# Side-chain changes in a minibinder against a Sulfolobaceae KH domain protein

The surface that this binder covered on its target, a K Homology (KH) domain-containing protein from Sulfolobaceae, ran from the strands at the N-terminus, across a partly hydrophobic helix, to another strand and the helices beyond it. Exposed methionines and tyrosines lay among acidic and basic side chains. The binder was a 63-residue design with two helices joined by a loop.

Target sequence, which may be one domain of the protein: MYITVPDDKINLVKSILGRLEEISNTKIEFDEKTKSIRVIPKDNNAYEAMKVVSVIKAIGVGFDVDEAMKLMRDDYVLDIIDLKDSTNGPEDMKRIKGRIIGEKGKTKKIIQEYTGVNIIITDHYVGILGTIEQADIAKRAIEMLIKGKEHSTVYKYLDKAERELSLFNVNRALKEGLDNT

Starting binder sequence: MSSGLSSEERRRYIRYALARAKEIYADVETFEREHPGISDAEGVRQDKELLTAAIEYLERLLR

A model of the two together, with the target as the first chain:
Amino acid sequence: MYITVPDDKINLVKSILGRLEEISNTKIEFDEKTKSIRVIPKDNNAYEAMKVVSVIKAIGVGFDVDEAMKLMRDDYVLDIIDLKDSTNGPEDMKRIKGRIIGEKGKTKKIIQEYTGVNIIITDHYVGILGTIEQADIAKRAIEMLIKGKEHSTVYKYLDKAERELSLFNVNRALKEGLDNT
Amino acid sequence: MSSGLSSEERRRYIRYALARAKEIYADVETFEREHPGISDAEGVRQDKELLTAAIEYLERLLR
């Protein structure tokens, strides 16, 4: 599997390739000529290699190593929203990013606090890192902001979704407790 | 822990994994076109075969 990262992330990615190989049963090769990374599963297990690719992609978009390494968990996901798909030029892009970040970063902070995800906003990408349920809620909130929904509407959605997510986690914990008796 | 996933959570994760496998397959094709001089055609072929098998398996799990 082949992957590239921005030039300013290459040295950080190279510094962790040995660690990724140790925990994932993969072979990882870096090509100096193409500045590309190849991830090769040792046991024909595509899923381990795909998780390693997701870790590298997460670092590429600006997540730190500790955040990105969570993607080696089966329940952690990386969603990347390409804002170019939803915007009409640079001014619209700047306006939409401003809505997602919010005044002094308030909106981004609220989304992260209510869902538990980590969010990175770059030139034209929004990266979302969390569990499958957390990421789904955060993505919906961000999509509402892109569509022009009022921030108050988005915060009401997040508040309701947080309560529902908390109830879901309690019910799952009870089922696991019963199954372990 | 991943073993505690509900049937609905498991299906969402399978859809996520399927989308990523298709995306990585497309990235392999893009890499092949952009770097014809690097082509160990064996390596590219092995990646495509592995990802095709993973995609087909994941599609069967979704029905």
């Amino acid at each position: 599997m082949y992957i590239t990262v921005p030039d300013d992330k290459i040295n950080l990615v190279k510094s962790i390739l040995g660690r990724l190989e140790e925990i994932s049963n993969t072979k990882i090769e870096f090509d100096e000529k193409t500045k590309s990374i190849r991830v090769i599963p040792k046991d024909n297990n595509a899923y381990e290699a795909m998780k390693v690719v997701s870790v590298i992609k997460a670092i590429g978009v600006g997540f730190d190593v500790d955040e990105a390494m969570k993607l080696m968990r089966d329940d952690y996901v990386l969603d990347i929203i390409d804002l170019k798909d939803s915007t009409n030029g640079p001014e619209d892009m700047k306006r939409i990013k401003g809505r997602i970040i919010g005044e002094k970063g308030k909106t981004k902070k609220i989304i992260q606090e209510y869902t538990g995800v980590n969010i990175i906003i770059t030139d034209h990408y929004v990266g979302i890192l969390g569990t499958i349920e957390q990421a789904d809620i955060a993505k919906r909130a961000i999509e509402m902001l892109i569509k022009g929904k009022e921030h108050s509407t988005v915060y009401k959605y997040l508040d309701k979704a947080e309560r529902e997510l908390s109830l879901f986690n309690v019910n799952r914990a009870l089922k696991e407790g019963l199954d372990n008796t | 822990m991943s073993s505690g996933l509900s049937s609905e959570e498991r299906r969402r994760y399978i859809r996520y994994a399927l989308a990523r496998a298709k995306e990585i397959y497309a990235d392999v094709e893009t890499f092949e076109r952009e770097h014809p001089g690097i082509s160990d055609a064996e390596g590219v072929r092995q990646d495509k075969e592995l990802l095709t098998a993973a995609i087909e398996y994941l599609e069967r799990l979704l029905r």

All structures were computed rather than measured, and every shift in binding reflects a model's assessment of the variant's predicted interface. Each trial was made from, and compared with, the best design so far, called the parent sequence.

Trial 1. If the binder took on Gly43 to Ala, its engagement with the target was predicted to be preserved. Gly43, in the binder's second helix, formed a backbone hydrogen bond to target Arg38. Alanine kept that bond and rested its methyl group against target Tyr2 and Arg38. There was evidently room for a small side chain, but the added contact brought no clear benefit, and Gly43 stayed.

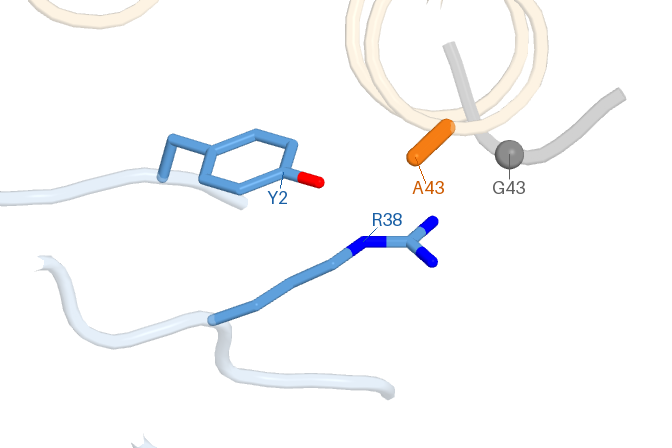
Gly43 to Ala beside target Tyr2 and Arg38, with the old residue in gray, the new side chain in orange and the target's residues in blue. Each close-up shows one of several predicted models, with close polar atoms joined by dashes; the discussion ignores those that don't recur across predictions.

Trial 2. From what the model said, Leu58 to Phe likely enhanced binding. Leu58, late in the second helix, had no consistent contact with the target, whereas phenylalanine reached target Met50. Aromatic rings pack well against the flexible, sulfur-containing side chain of methionine, so the larger residue probably extended the hydrophobic patch that binder Ala21 and Ile24 already formed there. Phe58 entered the parent sequence.

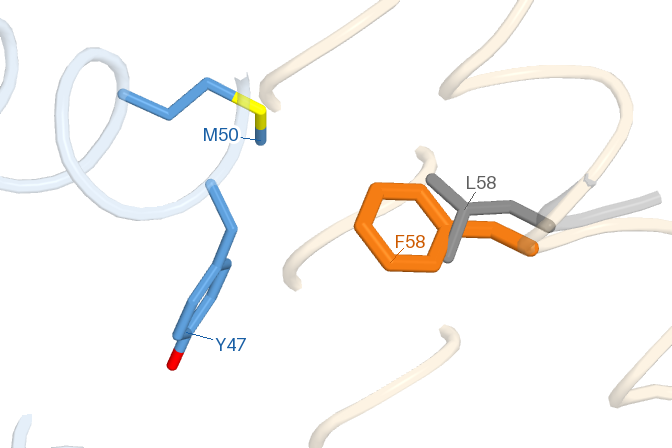
Leu58 to Phe, shown with target Tyr47 and Met50.

Trial 3. For Arg12 to Glu, the model expected binding to hold. In the parent sequence, Arg12 of the first helix lay against target Ile132 and formed salt bridges with target Glu133 and Asp136. Glutamate still touched Ile132, but it gave up the bridges and put a negative charge near Glu133. That a charge reversal cost so little suggests that these bridges contributed little, as is common where water competes for charged groups. Arg12 was retained.

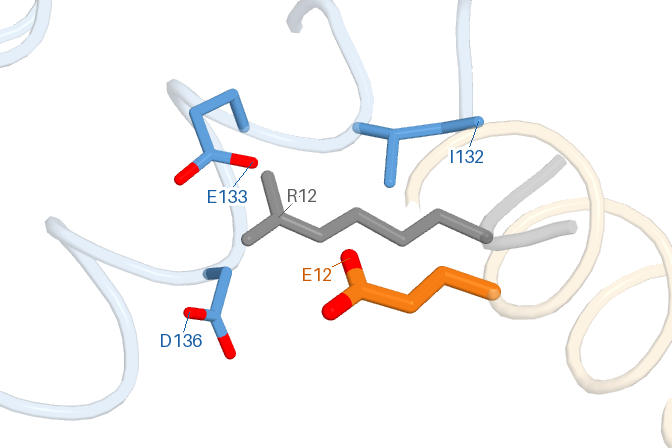
Arg12 to Glu, shown with target Ile132, Glu133 and Asp136.

Trial 4. If the binder took on Asp47 to Phe, its engagement was predicted to be impaired. Asp47, in the second helix, made a hydrogen bond to the backbone of target Met1 and a salt bridge with target Arg38. Phenylalanine could make neither and instead lay against target Met1, Pro41 and Ala49. The backbone bond from binder Gly43 to Arg38 also disappeared. The new nonpolar contacts apparently could not replace this polar network, and the change was dropped.

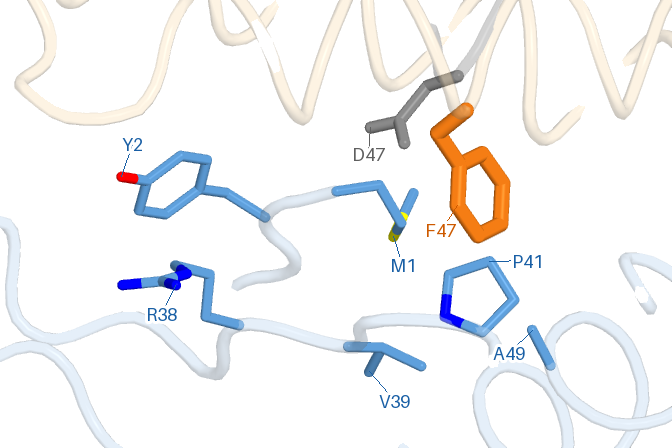
Asp47 to Phe among target residues including Met1, Arg38, Pro41 and Ala49.

Trial 5. According to the model, Leu50 to Ala likely strengthened binding. Leu50, in the second helix, touched target Pro41, Asn44 and Ala46, while alanine reached only Asn44. Its binder neighbor Leu51, however, gained contact with target Ala46 and Met50, although binder Val28 left target Tyr2. Trimming the side chain may have let the helix settle more closely, a reminder to judge a change by its neighbors too. Ala50 was carried forward alongside Phe58.

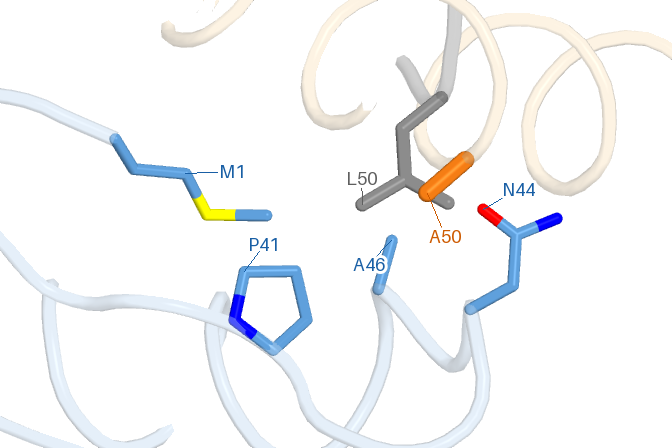
Leu50 to Ala, shown with target Met1, Pro41, Asn44 and Ala46.

Trial 6. For Tyr13 to Ile, the model expected binding to fall. Tyr13, in the first helix, hydrogen-bonded to target Tyr47 and nestled against that residue, Asp74, Asp75 and Val77. Isoleucine lost all of these and touched target Ile132 instead. Shorter and lacking a hydroxyl, it seemed unable to fill this partly polar site, and new contacts from binder Arg20 to target Met50 and Leu78 did not compensate. Tyr13 remained.

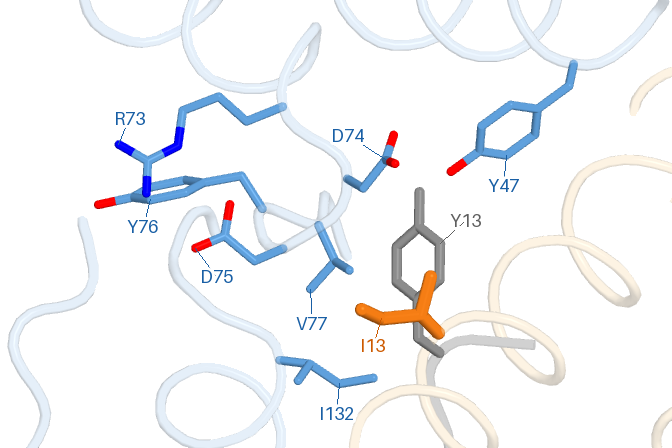
Tyr13 to Ile among target residues including Tyr47, Asp74, Asp75, Val77 and Ile132.

Trial 7. If the binder took on Tyr16 to Arg, its engagement was predicted to be severely impaired. Tyr16, a helical turn beyond Tyr13, covered target Val77 and Leu78 and hydrogen-bonded to the Leu78 backbone. Arginine kept the Val77 contact but traded Leu78 for salt bridges with target Asp79 and Asp136, while binder Glu9 lost its bridge to target Arg172. A rigid ring presenting a hydroxyl to the strand probably suited the site better than a flexible, complementary charge. The parent sequence stood.

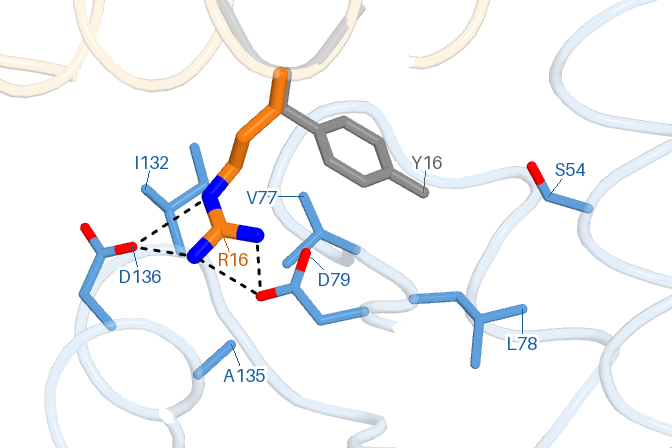
Tyr16 to Arg among target residues including Val77, Leu78, Asp79 and Asp136.

Trial 8. From what the model said, Glu34 to Asp likely had no effect on binding. This binder position lay at the end of the first helix, and neither residue made lasting contact with the target. Shortening the side chain while keeping its charge presumably left the interface undisturbed. The change was not adopted.

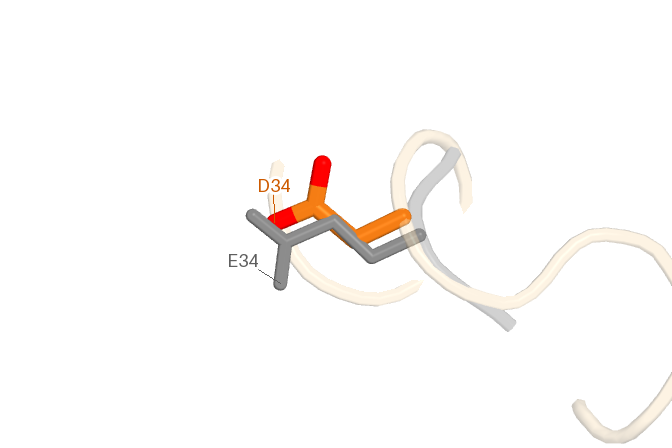
Glu34 to Asp, with no target residue near enough to be drawn.

Trial 9. For Ala50 to Thr, the model expected binding to weaken. Threonine touched target Ala46 in place of Asn44, and binder Leu51 lost the contacts with target Ala46 and Met50 that it had gained in trial 5. Both leucine and the branched threonine thus did worse than alanine, which suggests that bulk here kept Leu51 from seating fully. Ala50 stayed.

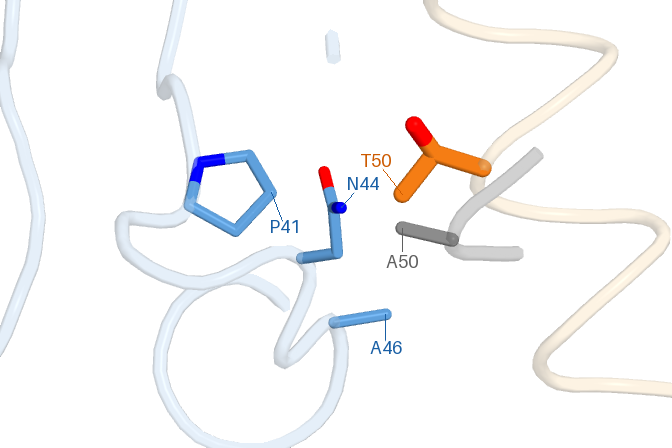
Ala50 to Thr, shown with target Pro41, Asn44 and Ala46.

Trial 10. If the binder took on Leu51 to Ala, its engagement was predicted to suffer greatly. From the second helix, Leu51 spanned target Met1, Ala46 and Met50, whereas alanine only grazed Met1. Hydrogen bonds from binder Tyr13 to target Tyr47 and from binder Asp47 to the Met1 backbone were lost as well. Leucine probably served as a hydrophobic anchor that also held other contacts in register, and it was kept.

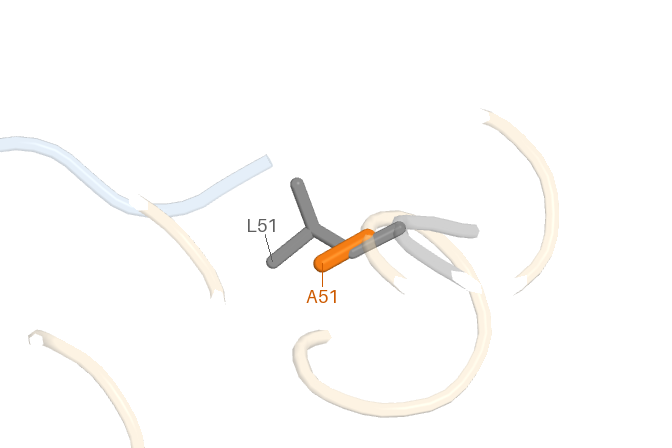
Leu51 to Ala, with the old binder overlaid on the new pose and no target residue near enough to be drawn.

Trial 11. By the model's account, Tyr13 to Lys likely diminished binding sharply. Lysine touched target Asp75 and Ile132 but lost the hydrogen bond to Tyr47 and the packing against Tyr47, Asp74 and Val77. Binder Tyr16 also lost its hold on target Leu78, which may explain why the penalty was larger than with isoleucine. Both replacements pointed to a need for tyrosine's ring, its hydroxyl or both. The change was discarded.

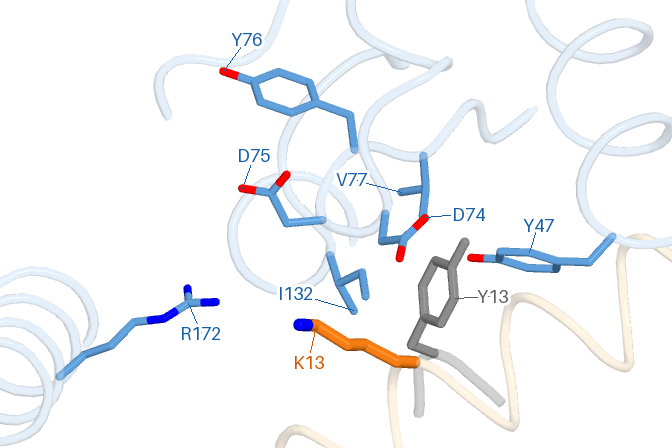
Tyr13 to Lys among target residues including Tyr47, Asp74, Asp75, Val77 and Ile132.

Trial 12. For Arg12 to Tyr together with Ala54 to Gly, the model expected binding to fall steeply. Tyrosine lay against target Ile132 and Asp136 without arginine's salt bridges, and glycine removed a faint contact between the second helix and target Ala46. Nearby, binder Ala50 and Leu51 parted from target Asn44 and Ala46, respectively. Glycine tends to destabilize helices, and trial 3 had suggested that the bridges were dispensable, but a bulky ring at position 12 could have done its own harm. The effects could not be separated, and neither change was kept.

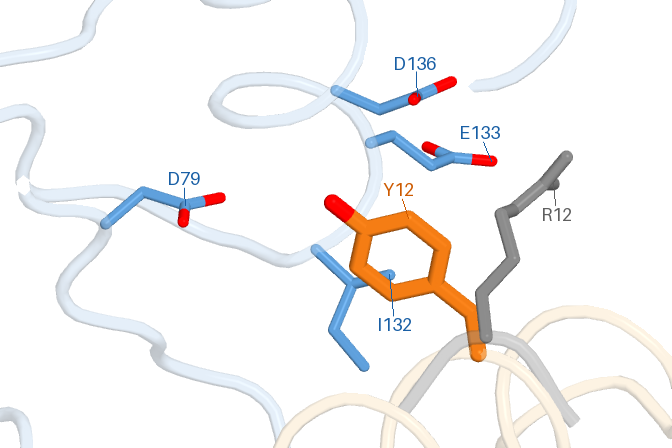
Arg12 to Tyr, shown with target Asp79, Ile132, Glu133 and Asp136.

Trial 13. If the binder took on both Leu5 to Asp and Arg20 to Leu, its engagement was predicted to be enhanced. Leu5, in the N-terminal loop, had no stable target contact, and aspartate only brushed target Phe168 and Lys175. In the first helix, Arg20 had scarcely reached target Met50, while leucine packed against it. Better nonpolar cover of that methionine is a plausible explanation, though an acid near Lys175 may also have helped, and neither change was tested alone. Both entered the parent sequence, despite lost packing between binder Tyr16 and target Leu78 and between binder Leu51 and target Ala46.

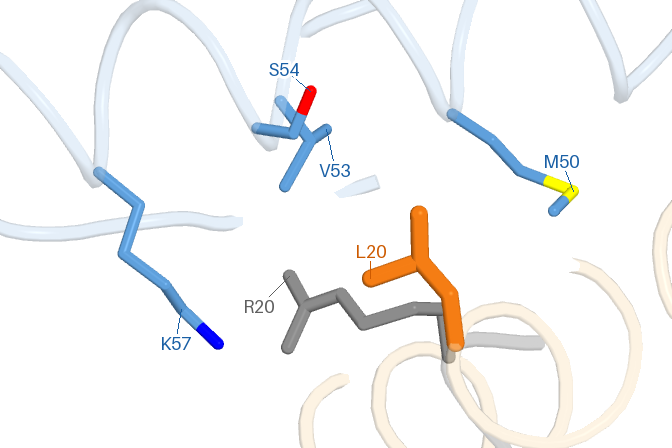
Arg20 to Leu, shown with target Met50, Val53, Ser54 and Lys57.

Trial 14. From what the model said, Gly4 to Ser likely left binding unchanged. Gly4, in the N-terminal loop, made only glancing contact with target Phe168, and serine had no persistent partner. So marginal a contact probably added little to the interface. The parent sequence kept Gly4.

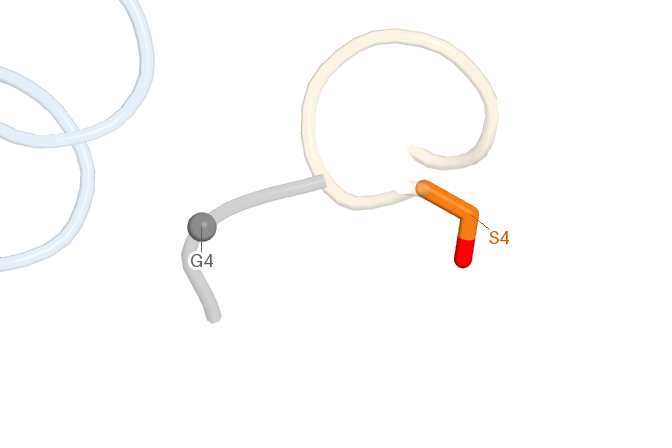
Gly4 to Ser, with the old binder overlaid on the new pose and no target residue near enough to be drawn.

Trial 15. For Ser3 to Ile, the model expected binding to hold. Ser3, in the same loop, skimmed target Leu167 and Phe168, but isoleucine settled on neither. A hydrophobic side chain may gain little from nearby nonpolar residues when its backbone is free to move. The change was not carried forward.

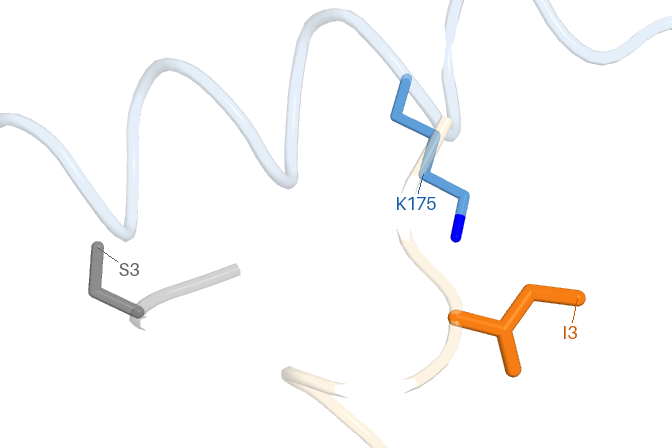
Ser3 to Ile, shown with target Lys175 and with the old binder overlaid on the new pose.

The best design came from trial 13 and carried Leu5 to Asp, Arg20 to Leu, Leu50 to Ala and Leu58 to Phe. Its predicted binding was far better than that of the starting design, and its interface was modelled with confidence.

Final binder sequence: MSSGDSSEERRRYIRYALALAKEIYADVETFEREHPGISDAEGVRQDKEALTAAIEYFERLLR

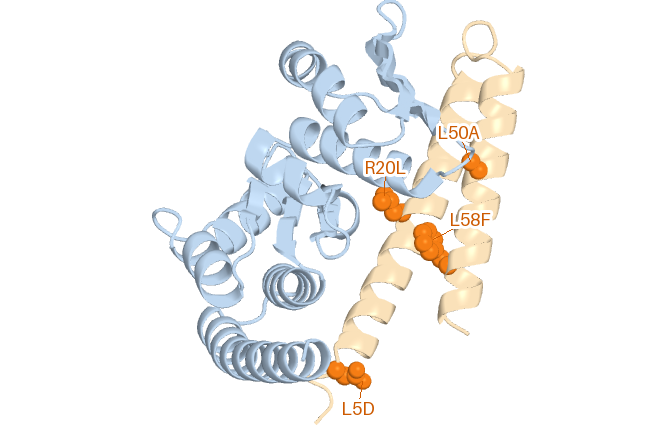
The whole final complex, with the target in pale blue, the binder in pale orange and the side chains that differ from the start as orange spheres.

Taken together, the predictions favored hydrophobic side chains around target Met50, supplied in the final binder by Leu20, Ala21, Ile24, Leu51 and Phe58, the last of which also touched target Tyr47. Single changes supported a large nonpolar residue at binder position 51, an aromatic ring at 58 and a small side chain at 50. On one side of this patch, the model preferred tyrosines at binder positions 13 and 16, hydrogen-bonded to target Tyr47 and the Leu78 backbone. On the other, it preferred binder Asp47, paired with target Arg38 and the Met1 backbone.

The single changes at binder positions 3, 4, 12, 34 and 43 made little predicted difference. The predictions argued against replacing either tyrosine with an aliphatic or basic residue, exchanging Asp47 for a nonpolar ring, enlarging Ala50, shrinking Leu51, or combining Tyr12 with Gly54. What they favored was a closely fitted hydrophobic center with these polar anchors intact on both sides.